# Nanobody variants against a DUF7054 domain-containing protein

The nanobody covered a patch of strand, helix and adjoining loops on its target, a DUF7054 domain-containing protein from the NPAAA clade. This surface mixed hydrophobic side chains with polar and charged ones.

Target sequence: MGGTVSTPQTDKFPLDTTESNDSLLRPSKLLLNVSIENTLGAIQVLMLPEDTVGQLVKVALMTYDKEKRRPLLKDTDPNRYQLHYSPFTLESLKVSEKLKNLGSRNFFLCSKPSSI

Starting nanobody (VHH): QLQLVESGGGLVQAGGSLRLSCTASGFASNMGWFRQGPGKEREFVASINNIMGTTYYADSVKGRFTISRDNAKNTLYLQMNSLKSEDTAVYYCAATKIFIARGGLDEELVDYWGKGTRVTVSS

Structure prediction before any mutation:
Amino acid sequence: MGGTVSTPQTDKFPLDTTESNDSLLRPSKLLLNVSIENTLGAIQVLMLPEDTVGQLVKVALMTYDKEKRRPLLKDTDPNRYQLHYSPFTLESLKVSEKLKNLGSRNFFLCSKPSSI
Amino acid sequence: QLQLVESGGGLVQAGGSLRLSCTASGFASNMGWFRQGPGKEREFVASINNIMGTTYYADSVKGRFTISRDNAKNTLYLQMNSLKSEDTAVYYCAATKIFIARGGLDEELVDYWGKGTRVTVSS
């Protein structure tokens, strides 16, 4: 448990350097951005590929709330929210899905539709 | 703009104890302490995730130093026990708004630094 971590890889080549990517390609962490409906500014989180969508939702809401950002959220219960790839996608992401299995690092968090 | 103000540095005999404080002007997801000894590069000491409460320590201070926080006062503490001459350094409070789910605060992720507080350990 130390303060030294590998430098995140930012300059990627396409598939032509899979072997050269081995020295850079096992970043232990993912930098993710979550935009919350009706708010400004994304929440940035650094998480592990094995973390879940549910964990990401929880962290994003807790971070927004603890930072006392405006506007205040009406509710911070993770069960009242769902995560999407964008404001324009209809399907929400499955809560148990692993972050490594997602095709994006940018997400949109919104309230679940009312059940009645 | 987050501001960090350290206090608690001073002169202490080897084997003694000292507690550093860092008061933040607002919330940061990860906070920690770095130090720079004479003629050395700045190095990680300890960090805490203010959301989850998890703590991380450099090997050189494990078992001797304890990082903690007071959420109500937005204040970070470093309790330093069993001090050695090698602990002599300027200690810097550091913070980032990035949530780090696992692992300590990497210096490259630090957004905000305090001006530092000097700790001198005499023999």

Everything reported here about structure and binding came from computational prediction, not measurement. Residues are numbered sequentially along each chain, not by an antibody scheme, and CDR1 to CDR3 are the binder's recognition loops. Each variant was made from and compared with the working design, the best one up to that point.

## 1. R102K

R102K, in CDR3, lowered predicted affinity. The arginine had formed a salt bridge with target D51, rested against target L48 and made a backbone hydrogen bond to target K29. The variant could not be placed reliably. Lysine kept the charge, so arginine's reach or broad guanidinium group may have mattered.

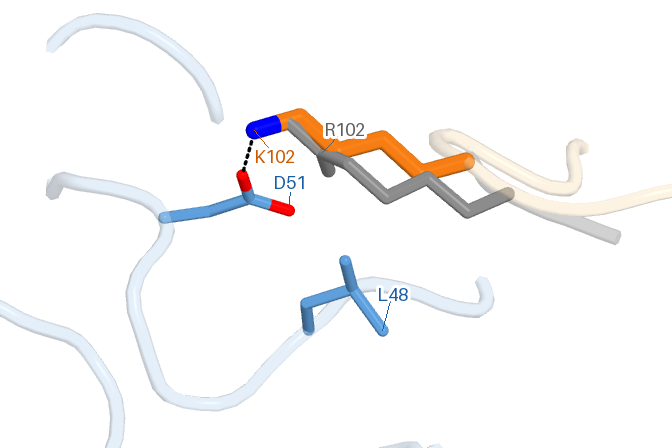
R102K near target L48 and D51, with the old side chain gray, the new one orange and target residues blue. The close-ups each come from a single predicted structure, whose polar contacts are dashed; the discussion ignores those that don't recur across predictions.

## 2. F27N

Predicted affinity was much lower with F27N, in CDR1. The phenylalanine had lain against K66 and E67 of the target helix, whose charged side chains have hydrocarbon stems. Small, polar asparagine probably covered these poorly, although no dependable binding geometry emerged to show this.

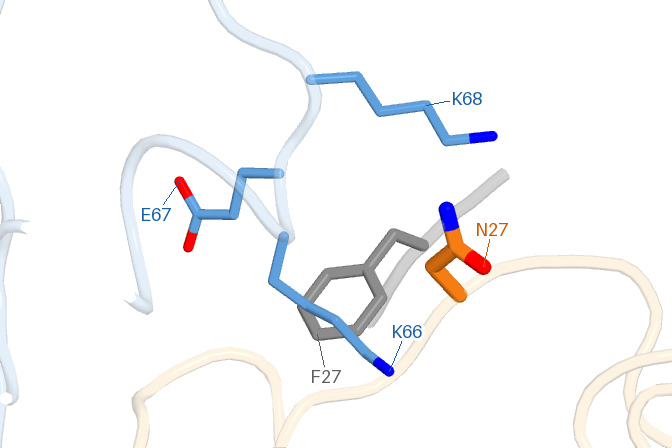
F27N beside target K66, E67 and K68.

## 3. F27L and T55V

Pairing F27L with the CDR2 edit T55V sharply decreased predicted affinity. Binder T55 had made no consistent contact, so losing the ring against target K66 and E67 was the likelier cause, even with hydrophobic leucine in its place. The modelled complex was uncertain, and neither edit was isolated.

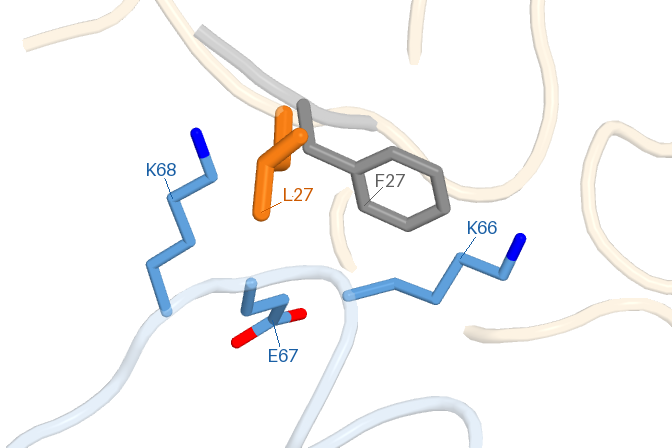
F27L overlaid on the earlier pose, with target K66, E67 and K68.

## 4. F27Q and E108H

F27Q with E108H was expected to reduce affinity greatly. Glutamine put a flexible amide where the ring had met the target helix, while binder E108, in CDR3, had no stable contact to lose. The binder's position was unresolved, but the result resembled that of F27N alone.

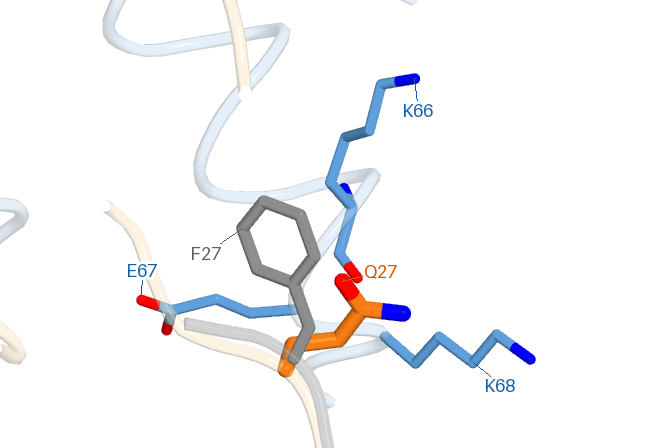
F27Q superimposed on the earlier pose, near target K66, E67 and K68.

## 5. F27T, G104K and D106L

Predicted affinity decreased with F27T, G104K and D106L. Threonine was probably too short to replace the ring on target K66 and E67, and neither CDR3 residue had steadily engaged the target. With no trustworthy pose, contacts could not explain why the loss was milder than in the preceding F27 variants.

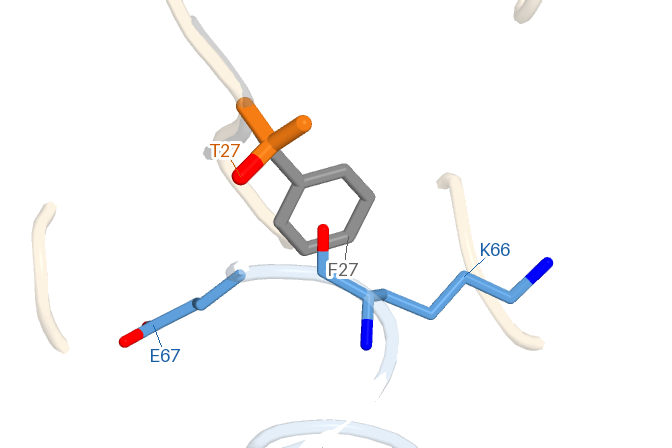
F27T laid onto the earlier pose, with target K66 and E67.

## 6. A101I

The CDR3 edit A101I gave far lower predicted affinity. Alanine had sat against target M47, its backbone hydrogen-bonded to that of target L46. Isoleucine may have been too bulky so close to the strand, though the variant yielded no reliable arrangement to inspect.

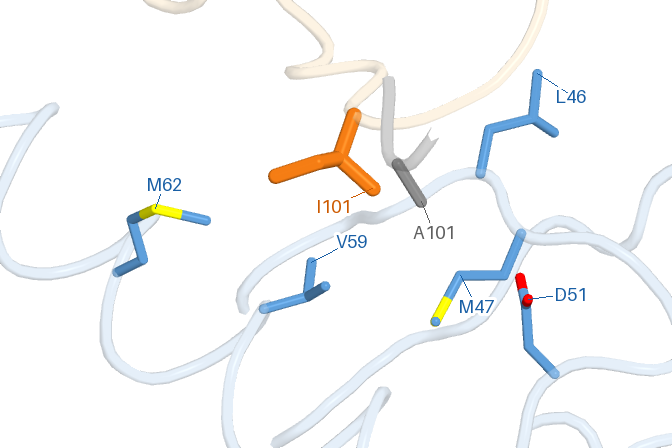
A101I among target L46, M47, D51, V59 and M62.

## 7. I51L

With I51L, in CDR2, predicted affinity was lower, and the starting sequence remained the working design. Isoleucine had touched M62 and T63 on the target helix. Leucine is equally large but branches differently, which may have fitted less well in this background; its placement was uncertain.

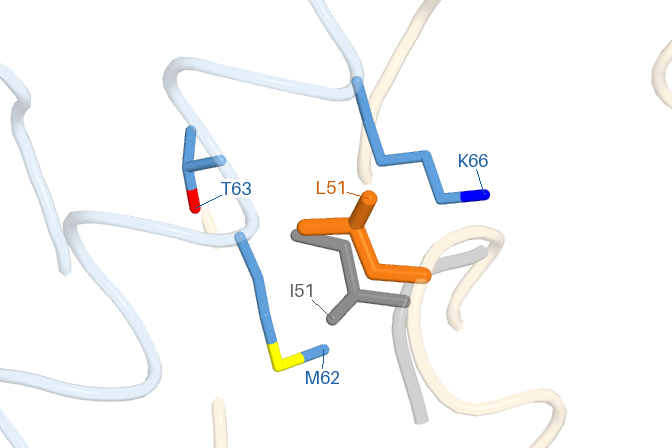
I51L facing target M62, T63 and K66.

## 8. F99T

Predicted affinity increased with the CDR3 edit F99T, which entered the working design. Threonine kept phenylalanine's backbone hydrogen bonds with target Q44 and L46 and its contact with target V45. It gave up target V59 but added a hydrogen bond to target T63. As the pose adjusted, binder A101 reached target V59 and binder M52 met target M62. A small hydroxyl-bearing residue apparently suited this spot between strand and helix.

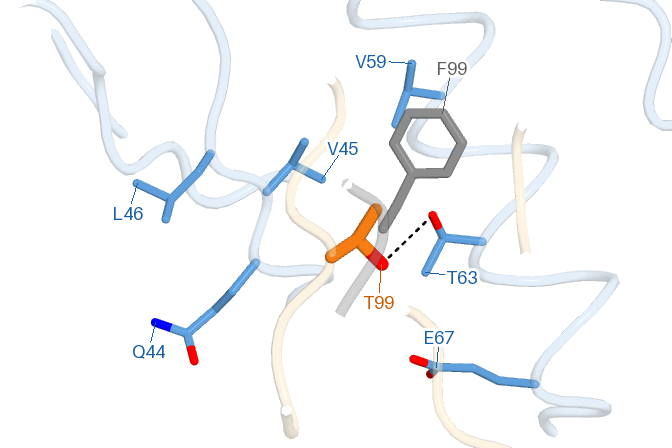
F99T with target Q44, V45, L46, V59, T63 and E67.

## 9. F27W and R102P

Together, F27W and R102P markedly lowered predicted affinity. Tryptophan enlarged the ring that had rested on target K66 and E67. Proline constrained the loop and removed the side chain that had engaged target L48 and D51. No credible pose resulted, and either edit could have been responsible.

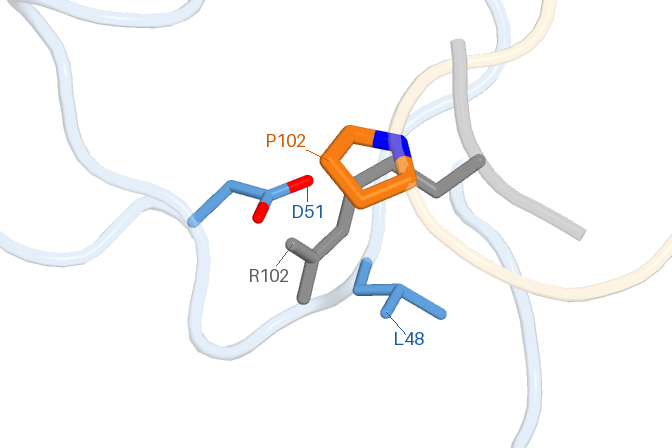
R102P near target L48 and D51.

## 10. S29G

The CDR1 edit S29G was expected to reduce affinity. Neither residue held a contact, yet the binder moved, perhaps because glycine loosened the loop. Binder T99 lost its backbone pairing with target Q44, and binder M52 left target M62. Binder I98 traded target Q44 for target L31 and V45, and binder I100 reached target K29, apparently without compensating.

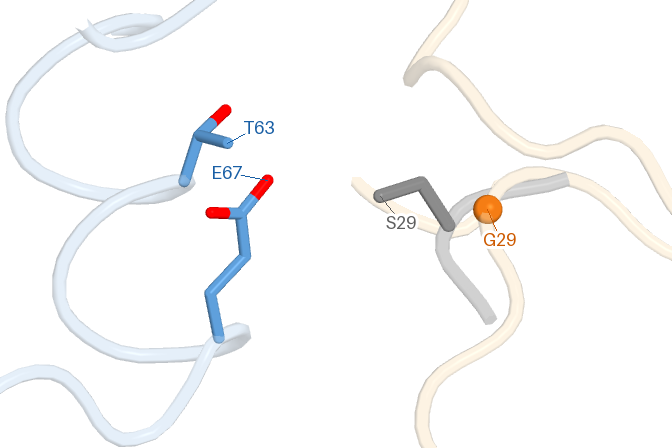
S29G with target T63 and E67.

## 11. R102L and G103E

Predicted affinity was far lower for R102L with G103E. Leucine could not reproduce the salt bridge to target D51, and glutamate added bulk and negative charge where glycine had only grazed target K29. Both plausibly made CDR3 less suited to the target aspartate, but the variant's contacts could not be established.

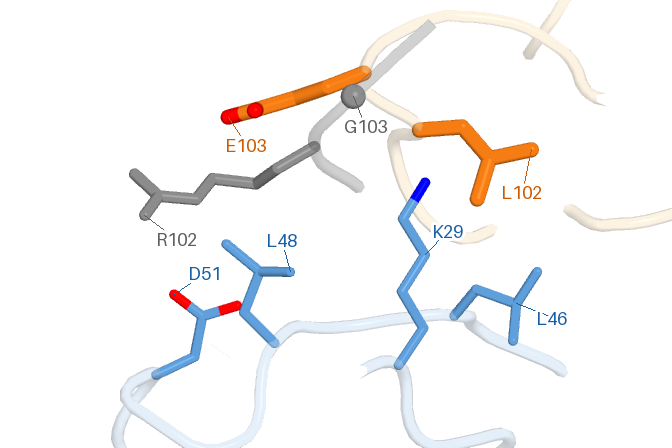
R102L and G103E overlaid on the earlier pose, with target K29, L46, L48 and D51.

## 12. S29E, D106N and E108R

A large decrease in predicted affinity followed S29E, D106N and E108R. None of the original residues had a persistent target partner, and the variant was not confidently positioned. Each edit altered charge, but the contacts offered no explanation.

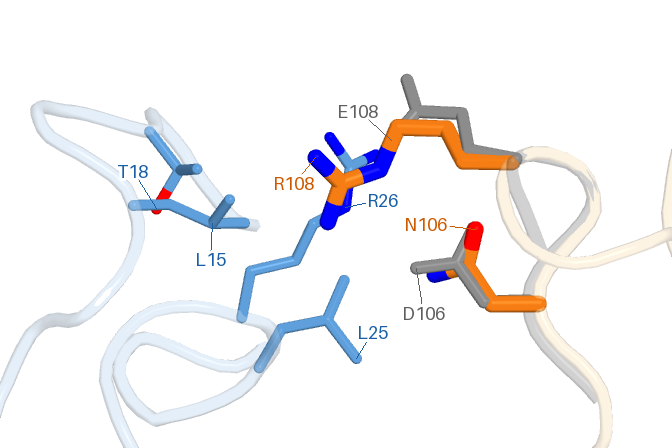
E108R and D106N superimposed on the earlier pose, with target L15, T18, L25 and R26.

## 13. D106E

D106E was expected to enhance affinity and was carried forward. Aspartate had lacked a steady partner, whereas glutamate formed a salt bridge with K29 in a target loop as the pose shifted. Since the charge was unchanged, the extra methylene group probably supplied the necessary reach.

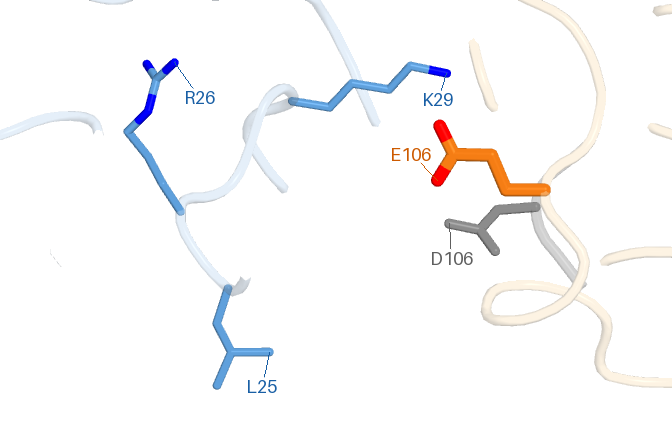
D106E near target L25, R26 and K29.

## 14. T54S, I100A and G104N

Combining T54S, I100A and G104N decreased predicted affinity steeply. Binder I100 had covered target L46, binder G104 had brushed target K29, and binder T54 had no regular contact. Lost hydrophobic cover on the strand was a plausible cause, but so was replacing a flexible loop glycine. The uncertain model could not separate them.

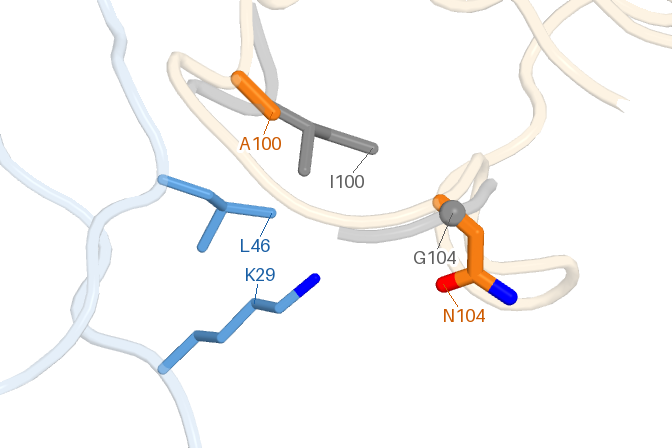
I100A and G104N laid onto the earlier pose, with target K29 and L46.

## 15. I51L and G53D

Predicted affinity was higher with I51L and G53D, and both joined the working design. Isoleucine had by then contacted target M62, T63 and K66; leucine retained M62 and K66. Binder D53, like the glycine, had no steady partner, but the pose moved and binder I98 gained target L31. Because I51L alone had lowered predicted affinity, the gain presumably depended on G53D or on the edits adopted since.

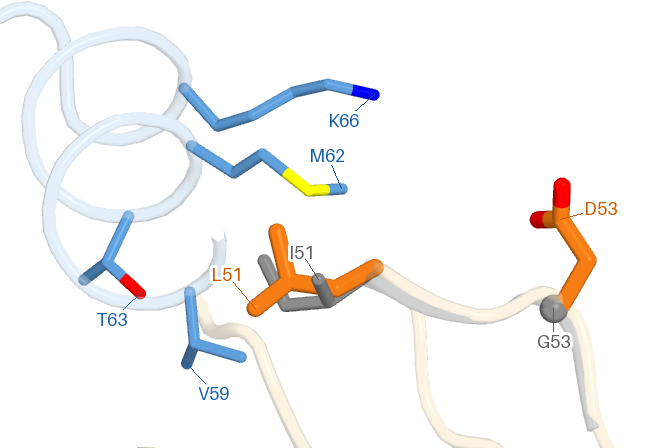
I51L and G53D with target V59, M62, T63 and K66, the old binder overlaid on the new pose.

## 16. R102S

R102S lowered predicted affinity. In an altered pose, serine touched target L48 and made a backbone hydrogen bond to target K29, but the salt bridge to target D51 was gone and binder I98 left target L31. The new contacts seemed a poor exchange for the charge pair.

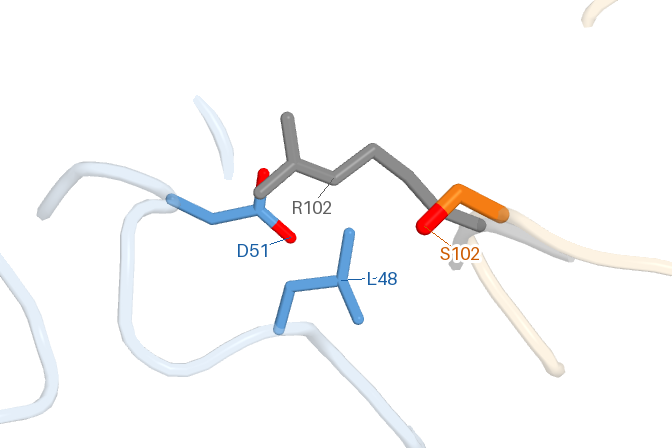
R102S near target L48 and D51, the old binder superimposed on the new pose.

## 17. I98T and E106V

For I98T with E106V, predicted affinity decreased. Isoleucine had spanned target strand residues L31, Q44 and L46; in the repositioned binder, threonine hydrogen-bonded to target Q44 and lay against it and target V45. Valine abolished the salt bridge to target K29. Either reduced hydrophobic contact or the lost charge could have contributed.

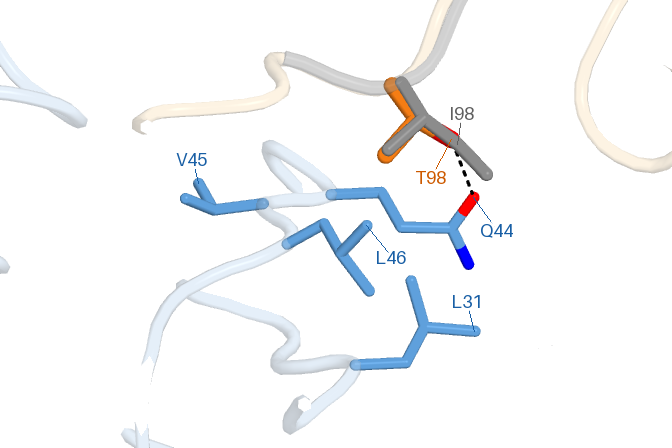
I98T among target L31, Q44, V45 and L46.

## 18. F27E and R102M

F27E with R102M was expected to reduce affinity severely. Glutamate did not hold target K66 and E67, and methionine touched target L48 without pairing with target D51. The binder shifted, breaking the hydrogen bonds from its T99 to target Q44 and T63 and parting its A101 from target M47. New contacts from binder I100 and G104 to target K29, and from binder L109 to target L46, apparently did not offset this.

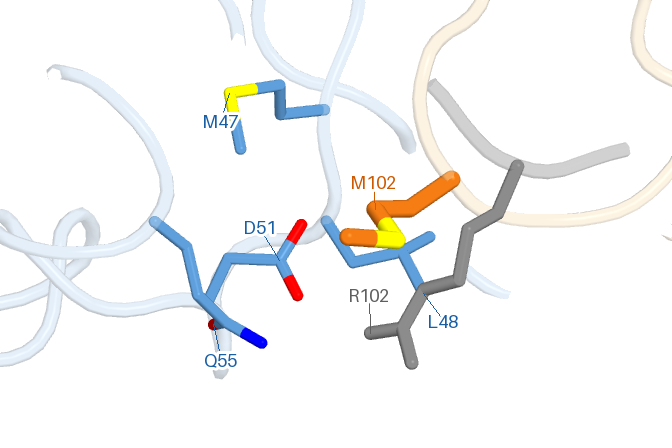
R102M with target M47, L48, D51 and Q55.

## 19. Y56I, A101V and L105I

Predicted affinity increased with Y56I, A101V and L105I, and all were kept. Valine preserved the backbone pairing with target L46 and the contact with target M47, and reached target V59, which alanine no longer touched. In the shifted pose, binder R102 regained its backbone hydrogen bond to target K29, while binder T99 left target V45. Binder positions 56 and 105 had no stable contacts before or after. Valine may have filled a space too tight for isoleucine, but its contribution was not isolated.

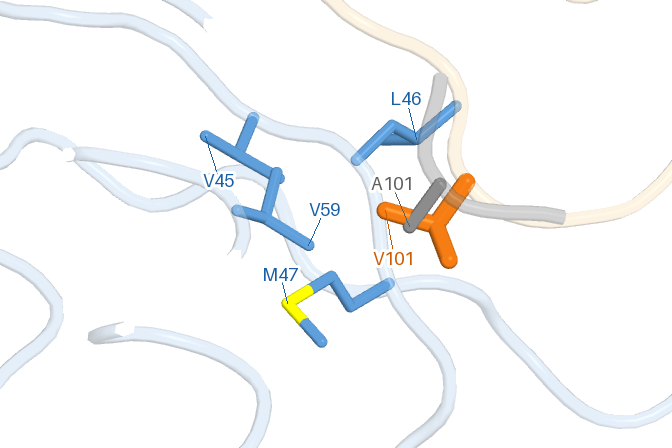
A101V beside target V45, L46, M47 and V59.

## The best design and what the predictions favor

Variant 19 was the best overall, with a confidently modelled interface and much higher predicted affinity than the start. It carried I51L, G53D, Y56I, F99T, A101V, L105I and D106E.

Final sequence: QLQLVESGGGLVQAGGSLRLSCTASGFASNMGWFRQGPGKEREFVASINNLMDTTIYADSVKGRFTISRDNAKNTLYLQMNSLKSEDTAVYYCAATKITIVRGGIEEELVDYWGKGTRVTVSS

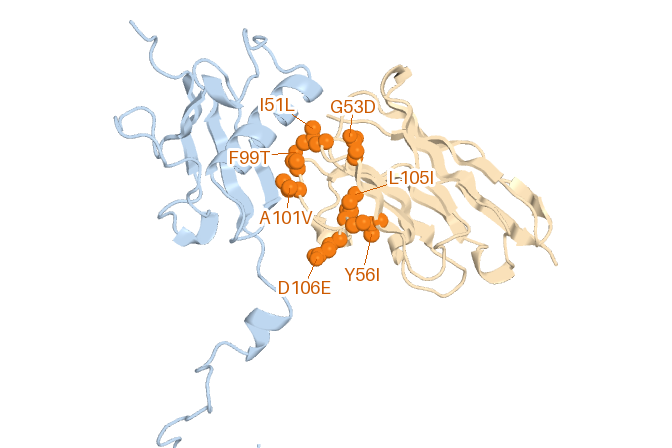
The whole final complex, with the target pale blue, the binder pale orange and side chains that differ from the start as orange spheres.

The predictions favor a CDR3 that runs along the target strand, pairing the backbone of binder positions 99 and 101 with target Q44 and L46. Position 99 is better served by threonine, which can hydrogen-bond to target T63, than by phenylalanine. Position 101 suits a compact hydrophobic residue against target M47 and V59. Isoleucines at 98 and 100 cover the strand surface, though they were only changed alongside other edits.

Around this core, the models favor binder R102 opposite target D51 and binder E106 opposite target K29. On the helix, they favor binder F27 against target K66 and E67, and an aliphatic residue at binder position 51 against target M62, with the choice of leucine or isoleucine apparently depending on context. They argue against replacing F27 or R102, even with similar residues, enlarging position 101 to isoleucine, or putting glycine at binder position 29.